Mutating a minibinder against a protein kinase domain-containing protein

Target sequence: MIRLKQLLFEMTDSEIRRIEKKIDNSEFRYIGHGDNGRVYKINDEDLVFKITTSTDEIEVAQRIQNKISEYSTFIPVFYVGNLSKYQNVIVMSNAEKLTYKLKQNIDQLVDEFKTYSYEQGGEVSLFDFIQTIEPNRFNDVVINFINALQTDINKLNILDIELDLDFKSDNIMLWNGKLVMIDW

Starting binder, 72 residues: SLEDFMEDEYGIDLDDIEFWNALQDFAIKASKKYPGYLPLPELFGPEGEKYLKDPEIRKALEKFLKEWKAKQ

Predicted structure:
């Protein structure tokens, strides 16, 4: 039987108020930071929230909010705006850290891409690089993720949304068994 | 800043997730007795300097920091 939470693609107003009350009461734990903000796990919820100083990060979050299937390489974003006494809040799914093997595979791919890009004069895309590597040299999950990510980036670029995305293992996690970007 | 003070004077690792959550627990517990203690997101903002400026709060913070460091 499919659980109700697995069927929900958006948070209801009632659910937003529930998590807001938890945030009001400091029912959350710090779990890390990105370049522009800090991330907190909401107690007894499969959700995190981030408070950010970046207007660009907010703009991207607003575009992908409640569009999980359209932007499937990004962690699901459910709410963007002011929440509790905090401004510039992004509420998103909780995710799991990469396995050691996936992290290593991504780190090695990034290192080789940087070398290849340098040798090619610095104007080579990650997508172009992965077309040059031998089959099965990297985990197919990682290669498929990069291809899907390029598609999602192109959708945002067509909308004139500036994306300063850093592809590195620190910005990638597992959500429902698939790779997602958690920082943009 | 509060972060600079804690790093420079007490050697706090600002990437230590356990430290930040211990600091939040300290602040929540202290807020029951002393208005002016702040939850963690506010500590990262400009309001966090209040922990340095208020002598009573600063004394309590430094006691917490010494105890935290002693456990490491």
């Amino acid at each position: 039987m499919i659980r109700l939470k697995q069927l929900l693609f958006e948070m209801t107003d009632s659910e937003i108020r529930r998590i807001e009350k938890k945030i009001d009461n400091s029912e959350f734990r710090y779990i890390g930071h990105g370049d522009n903000g800090r991330v907190y796990k909401i107690n007894d919820e499969d959700l995190v929230f981030k408070i950010t100083t970046s207007t660009d990060e907010i703009e991207v979050a607003q575009r992908i909010q409640n569009k999980i299937s359209e932007y499937s390489t990004f962690i699901p974003v459910f709410y963007v705006g002011n929440l509790s006494k905090y401004q510039n809040v992004i509420v998103m799914s909780n995710a799991e850290k990469l396995t050691y093997k996936l992290k290593q595979n991504i780190d090695q791919l990034v290192d080789e891409f940087k070398t290849y890009s340098y040798e090619q004069g610095g104007e080579v895309s990650l997508f172009d690089f992965i077309q040059t590597i031998e089959p099965n040299r990297f985990n197919d999950v990682v290669i498929n993720f990069i291809n899907a990510l390029q598609t999602d980036i192109n959708k945002l670029n067509i909308l004139d949304i500036e994306l300063d995305l850093d592809f590195k293992s620190d910005n990638i996690m597992l959500w429902n068994g698939k790779l997602v970007m958690i920082d943009w | 800043s509060l972060e600079d003070f804690m790093e420079d004077e007490y050697g706090i690792d600002l990437d230590d997730i356990e430290f930040w959550n211990a600091l939040q627990d300290f602040a929540i517990k202290a807020s029951k007795k002393y208005p002016g203690y702040l939850p963690l997101p506010e500590l990262f903002g400009p309001e966090g300097e209040k922990y340095l400026k208020d002598p009573e709060i600063r004394k309590a913070l430094e006691k917490f920091l010494k105890e935290w460091k002693a456990k490491q």

The site on the target comprises strand residues Phe28 through His33, Arg38, Tyr40 and Ile51, with Ser26, Lys85 and Tyr86 in loops. The binder meets it mainly through helices 2 and 3. All structures and binding effects here are computed predictions, with no experimental measurement behind them.

Each round mutates the binder and compares the result with the parent sequence, meaning the best design up to that point.

1. Q: What does D15E+F44M do to the starting binder? A: It gives a predicted gain and becomes the parent sequence. In a binder loop, Asp15 only grazes target His33, whereas the longer Glu15 hydrogen-bonds to it. In helix 3, Phe44 lies against target Tyr30, Arg38 and Tyr40. Flexible Met44 gives up Tyr40 but adds a backbone hydrogen bond to Arg38. Binder Tyr37 also gains a hydrogen bond to target Ser26, which binder Ile28 leaves. Either mutation could be responsible.

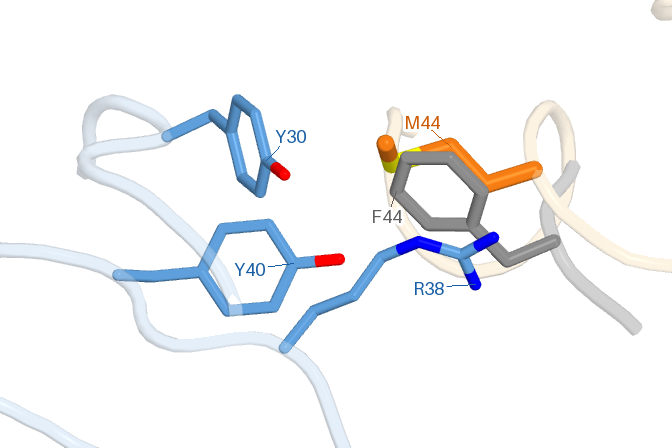
F44M beside target Tyr30, Arg38 and Tyr40, with the old side chain gray, the new one orange and target residues blue. Dashes in these pictures mark polar contacts in a single prediction; only those that persist from model to model count as bonds in the text.

2. Q: How does P39N+M44L compare with the parent sequence? A: It is disfavored by the calculation. Replacing the binder's peripheral loop residue Pro39, Asn39 hydrogen-bonds to target Ser26 and Tyr86 and touches Phe28. However, Leu44 keeps only its packing against target Arg38, losing the backbone bond and Tyr30, and binder Tyr37 loses its bond to Ser26. Branched leucine may fit this spot less well than methionine.

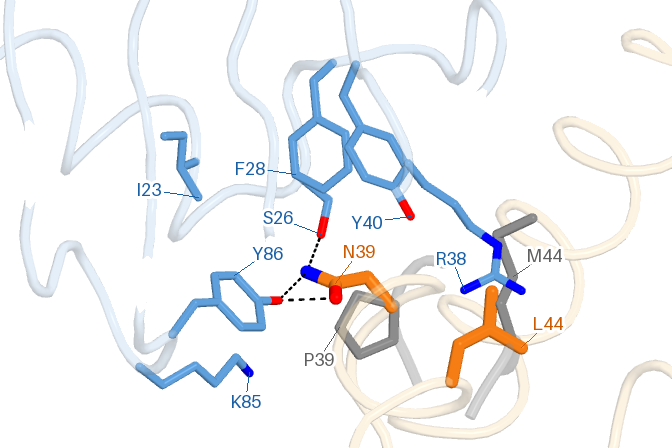
P39N+M44L with target residues including Ser26, Phe28, Arg38 and Tyr86.

3. Q: What follows from E15N+P39A, both in binder loops? A: Predicted affinity rises, and both mutations are carried forward. Asn15 gives up the hydrogen bond to target His33, while Ala39, like proline, only skims target Ser26, Lys85 and Tyr86. The contacts do not explain the gain, though the His33 bond appears dispensable.

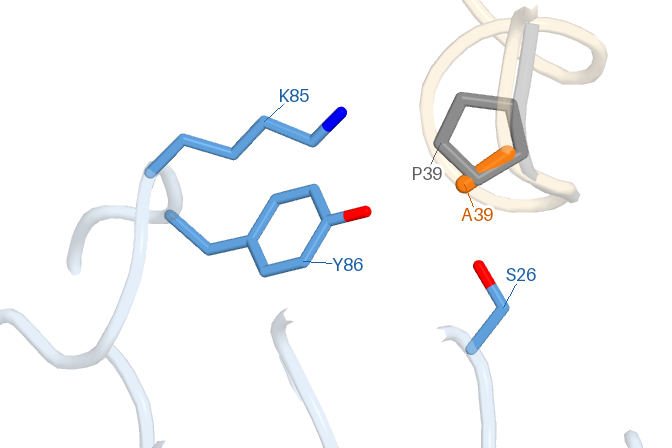
P39A near target Ser26, Lys85 and Tyr86.

4. Q: How does D25E+M44G fare? A: It brings a large predicted loss. In the parent sequence, Asp25 of helix 2 forms a salt bridge with target Arg29, and Met44 rests on target Tyr30 and Arg38. The variant cannot be placed reliably, so its contacts are unknown. Glutamate keeps the charge, whereas glycine removes a side chain and tends to weaken helices, making it the likelier cause.

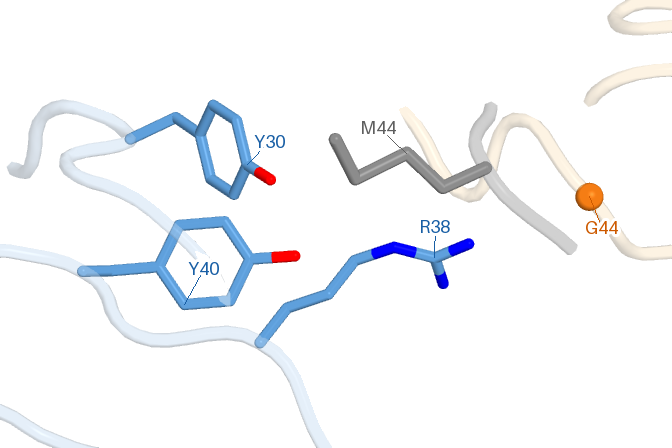
M44G near target Tyr30, Arg38 and Tyr40, with the variant laid onto the earlier design's pose.

5. Q: What is the effect of W20V+E42Q? A: The variant scores far below the parent sequence in the calculation. Val20 in helix 2 still touches target Tyr30, but offers much less surface than tryptophan. Gln42 in helix 3 stays against target Lys85 and Tyr86, trading the Lys85 salt bridge for a neutral hydrogen bond. Binder Leu40 and Met44 also lose Tyr30. Thinner cover of that ring and the missing charge may both matter.

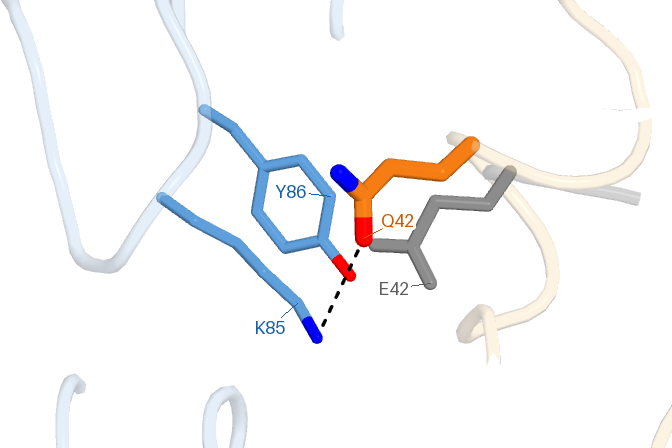
E42Q beside target Lys85 and Tyr86.

6. Q: Where does I17N+Y37Q leave the design? A: It is expected to be a much weaker binder. Ile17 in helix 2 nestles against target Tyr30 and Ile31. Polar Asn17 keeps Tyr30 but swaps the Ile31 packing for a bond to its backbone. In the binder loop, Gln37 bonds to target Lys85 instead of Ser26, and Met44 slips off target Tyr30. The new hydrogen bonds apparently cannot replace the lost contacts.

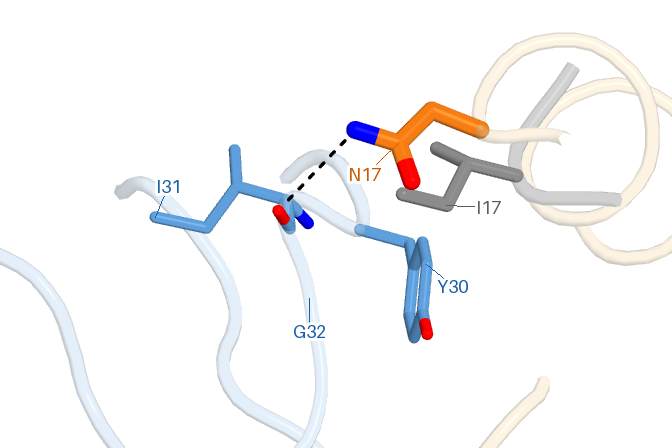
I17N beside target Tyr30, Ile31 and Gly32.

7. Q: What happens with Q24R+P41A? A: Predicted affinity falls sharply, and no dependable pose emerges. In the parent sequence, Gln24 of helix 2 hydrogen-bonds to the backbone of target Phe28, while Pro41 of helix 3 sits among target Phe28, Tyr40, Ile51 and Tyr86. Alanine would fill less of that nonpolar hollow, and arginine would bring positive charge near target Arg29. Either could hurt.

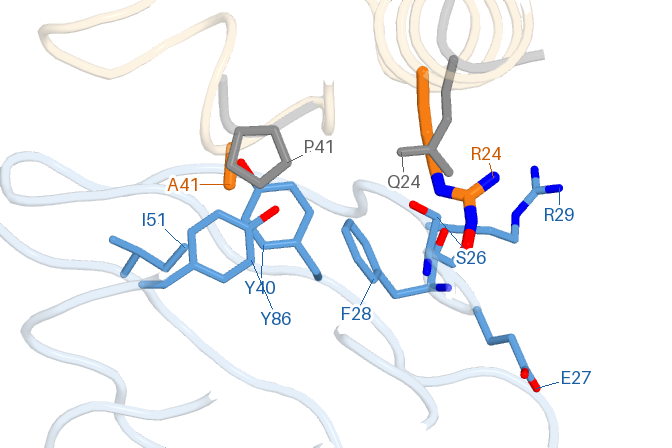
Q24R+P41A with target residues including Phe28, Arg29, Tyr40, Ile51 and Tyr86.

8. Q: How does the calculation treat D25R+M44I? A: It strongly disfavors the pair, leaving the binding arrangement uncertain. Arg25 puts a positive charge where aspartate pairs with target Arg29, so repulsion is plausible. Isoleucine branches close to the backbone and may not follow methionine's path along target Tyr30 and Arg38.

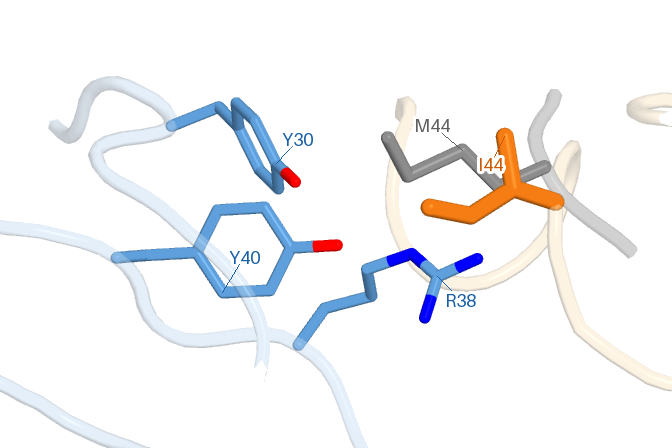
M44I near target Tyr30, Arg38 and Tyr40.

9. Q: What comes of P41S+M44G, both in helix 3? A: The predicted loss is large, and the model cannot settle on a complex. Small, polar serine replaces the proline in the target's aromatic hollow, and glycine removes the side chain that covers target Tyr30 and Arg38. Together they probably strip this helix of much of its nonpolar grip.

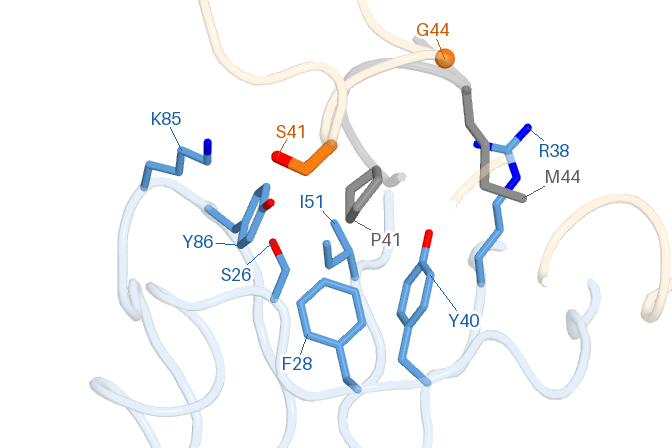
P41S+M44G near target Phe28, Arg38, Tyr40, Ile51 and Tyr86, with the variant laid onto the earlier design's pose.

10. Q: How does I17F+N21V, both in helix 2, perform? A: A much weaker binder is expected, with no trustworthy pose. Asn21 of the parent sequence lies against target Arg29 and Tyr30 and hydrogen-bonds to the Tyr30 backbone, a bond valine's side chain cannot make. Phenylalanine stays nonpolar but may be too bulky for isoleucine's place beside target Tyr30 and Ile31.

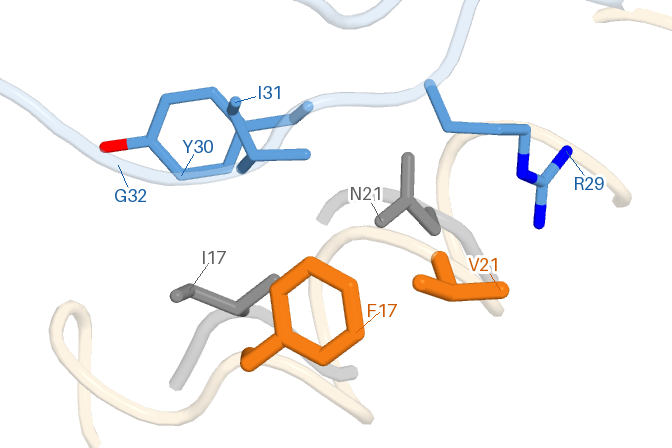
I17F+N21V near target Arg29, Tyr30, Ile31 and Gly32, with the variant laid onto the earlier design's pose.

11. Q: What does N21Q+Q24M do? A: Predicted affinity falls steeply, and the binder's placement becomes unclear. Both original side chains hydrogen-bond to the target backbone, Asn21 at Tyr30 and Gln24 at Phe28. Gln21 keeps the amide but may overshoot its partner, while Met24 has no comparable polar group. The binder may need these bonds to align with the strand.

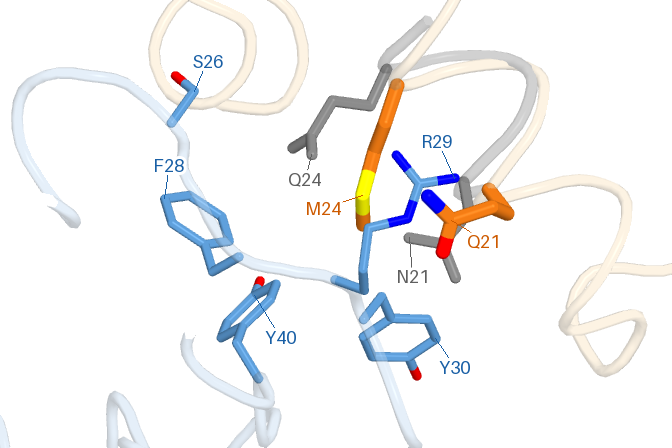
N21Q+Q24M near target Phe28, Arg29 and Tyr30, with the variant laid onto the earlier design's pose.

12. Q: What is the result of I17F+L40W? A: It scores far below the parent sequence and yields no reliable model of binding. Ile17 and helix 3 residue Leu40 both touch target Tyr30, and larger rings could crowd it. Phe17 also appears in round 10, which casts suspicion on it without separating it from its partners.

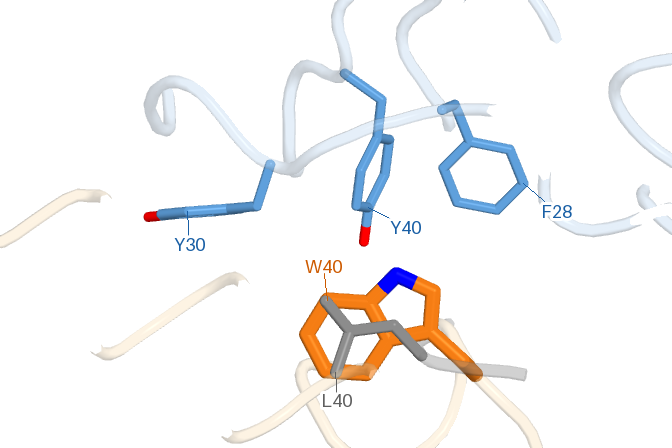
L40W near target Phe28, Tyr30 and Tyr40.

13. Q: How does I17P+N21R turn out? A: The calculation heavily disfavors it and finds no convincing pose. Proline may distort helix 2 where isoleucine meets target Tyr30 and Ile31. Arginine is probably too long to reproduce the bond from Asn21 to the target backbone, and it brings like charge toward target Arg29.

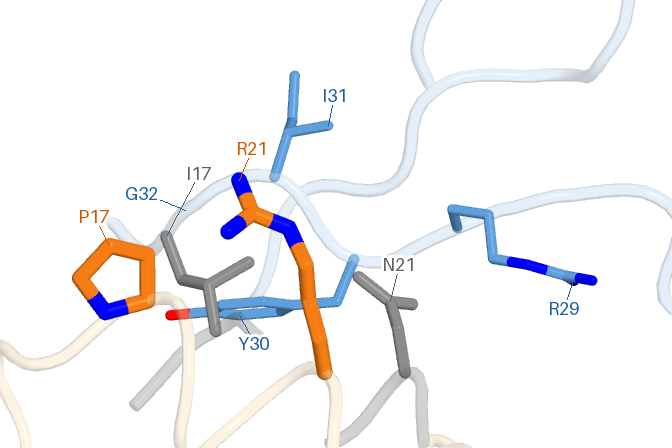
I17P+N21R near target Arg29, Tyr30, Ile31 and Gly32.

14. Q: What does E3Q+Q24H change? A: It is favored by the calculation and becomes the parent sequence. Gln3 in helix 1 loses the salt bridge to target Arg38 and hardly meets it. His24 keeps the backbone bond to target Phe28, adds one to Ser26, and lays its ring against both. Binder Met44 regains target Tyr40 and the Arg38 backbone bond, Ile28 returns to Ser26, and Leu40 leaves Tyr30. Histidine's compact, polar ring plausibly drives the gain, though it is not tested alone.

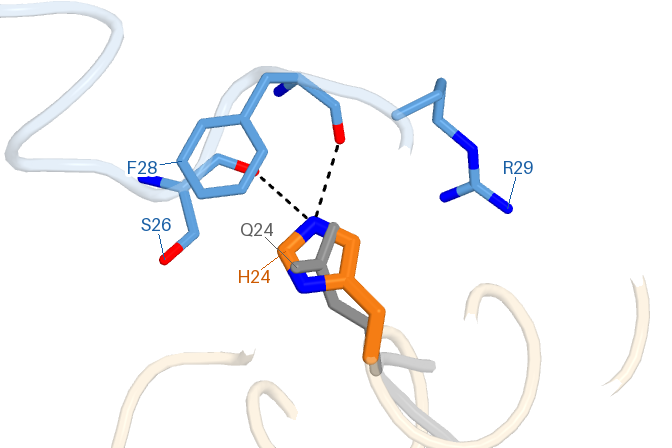
Q24H beside target Ser26, Phe28 and Arg29.

15. Q: How does A39P+M44G compare with the parent sequence? A: Predicted affinity falls a long way. Pro39 remains at the fringe, as alanine does. Gly44 holds no lasting contact, whereas methionine covers target Tyr30, Arg38 and Tyr40 and makes the backbone bond. Binder His24 also stops leaning on target Ser26. As in rounds 4 and 9, the missing methionine is the likely main cost.

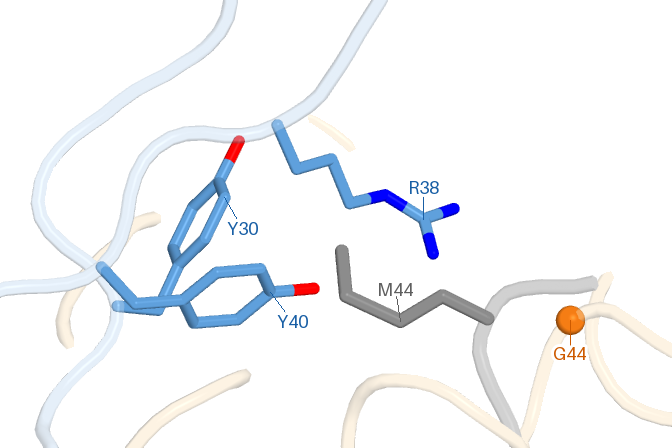
M44G near target Tyr30, Arg38 and Tyr40.

16. Q: What is the effect of Y37W+A39P in the binder loop? A: There is a predicted loss, so the parent sequence stays. Tyr37 hydrogen-bonds to target Ser26, but Trp37 lacks the hydroxyl and makes no persistent contact. Pro39 again only brushes the target. The lost bond is a reasonable explanation, although proline may contribute by restricting the loop.

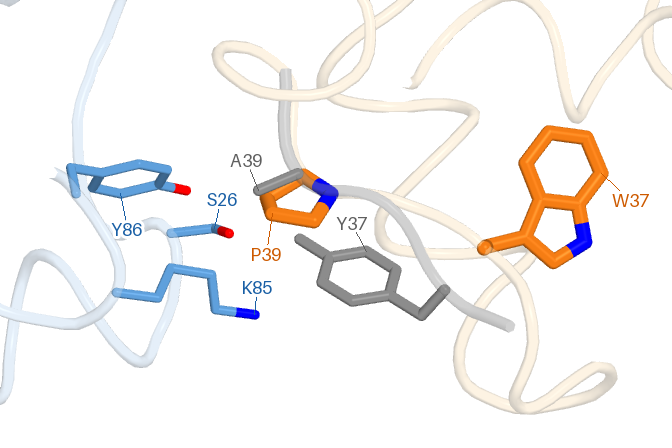
Y37W+A39P near target Ser26, Lys85 and Tyr86.

The best design overall comes from round 14 and differs from the start by E3Q+D15N+Q24H+P39A+F44M. It is expected to be a much stronger binder than the starting design, and its interface is modelled with confidence.

Final sequence: SLQDFMEDEYGIDLNDIEFWNALHDFAIKASKKYPGYLALPELMGPEGEKYLKDPEIRKALEKFLKEWKAKQ

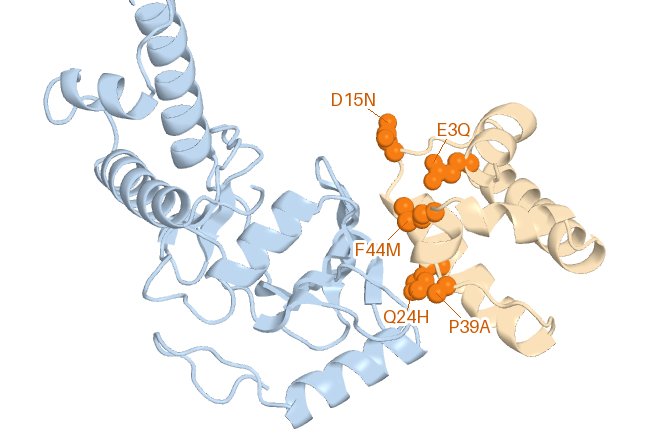
The whole final complex, with the target pale blue, the binder pale orange and side chains that differ from the start as orange spheres.

What does this target want from a binder? Since mutations come in pairs, individual preferences are inferences. The predictions favor nonpolar cover of target Tyr30 by a mid-sized aliphatic Ile17, a broad Trp20 and a flexible Met44, which also reaches target Arg38 and Tyr40. They favor Pro41 in the hollow formed by target Phe28, Tyr40, Ile51 and Tyr86.

Along the target backbone, they favor polar side chains of the right reach: Asn21 for Tyr30, and His24 for Ser26 and Phe28. Binder Tyr37 supplies a hydroxyl for target Ser26, while acidic Asp25 and Glu42 pair with target Arg29 and Lys85. Binder positions 3 and 15 can forgo their polar contacts, and alanine suits position 39.

The predictions argue against glycine or branched side chains at binder position 44, shrinking residues 20 or 41, tryptophan at 37 or 40, and polar, aromatic or proline replacements at 17. They also disfavor arginine at 21, 24 or 25, near target Arg29, and new hydrogen bonds gained at the expense of packing on target Tyr30.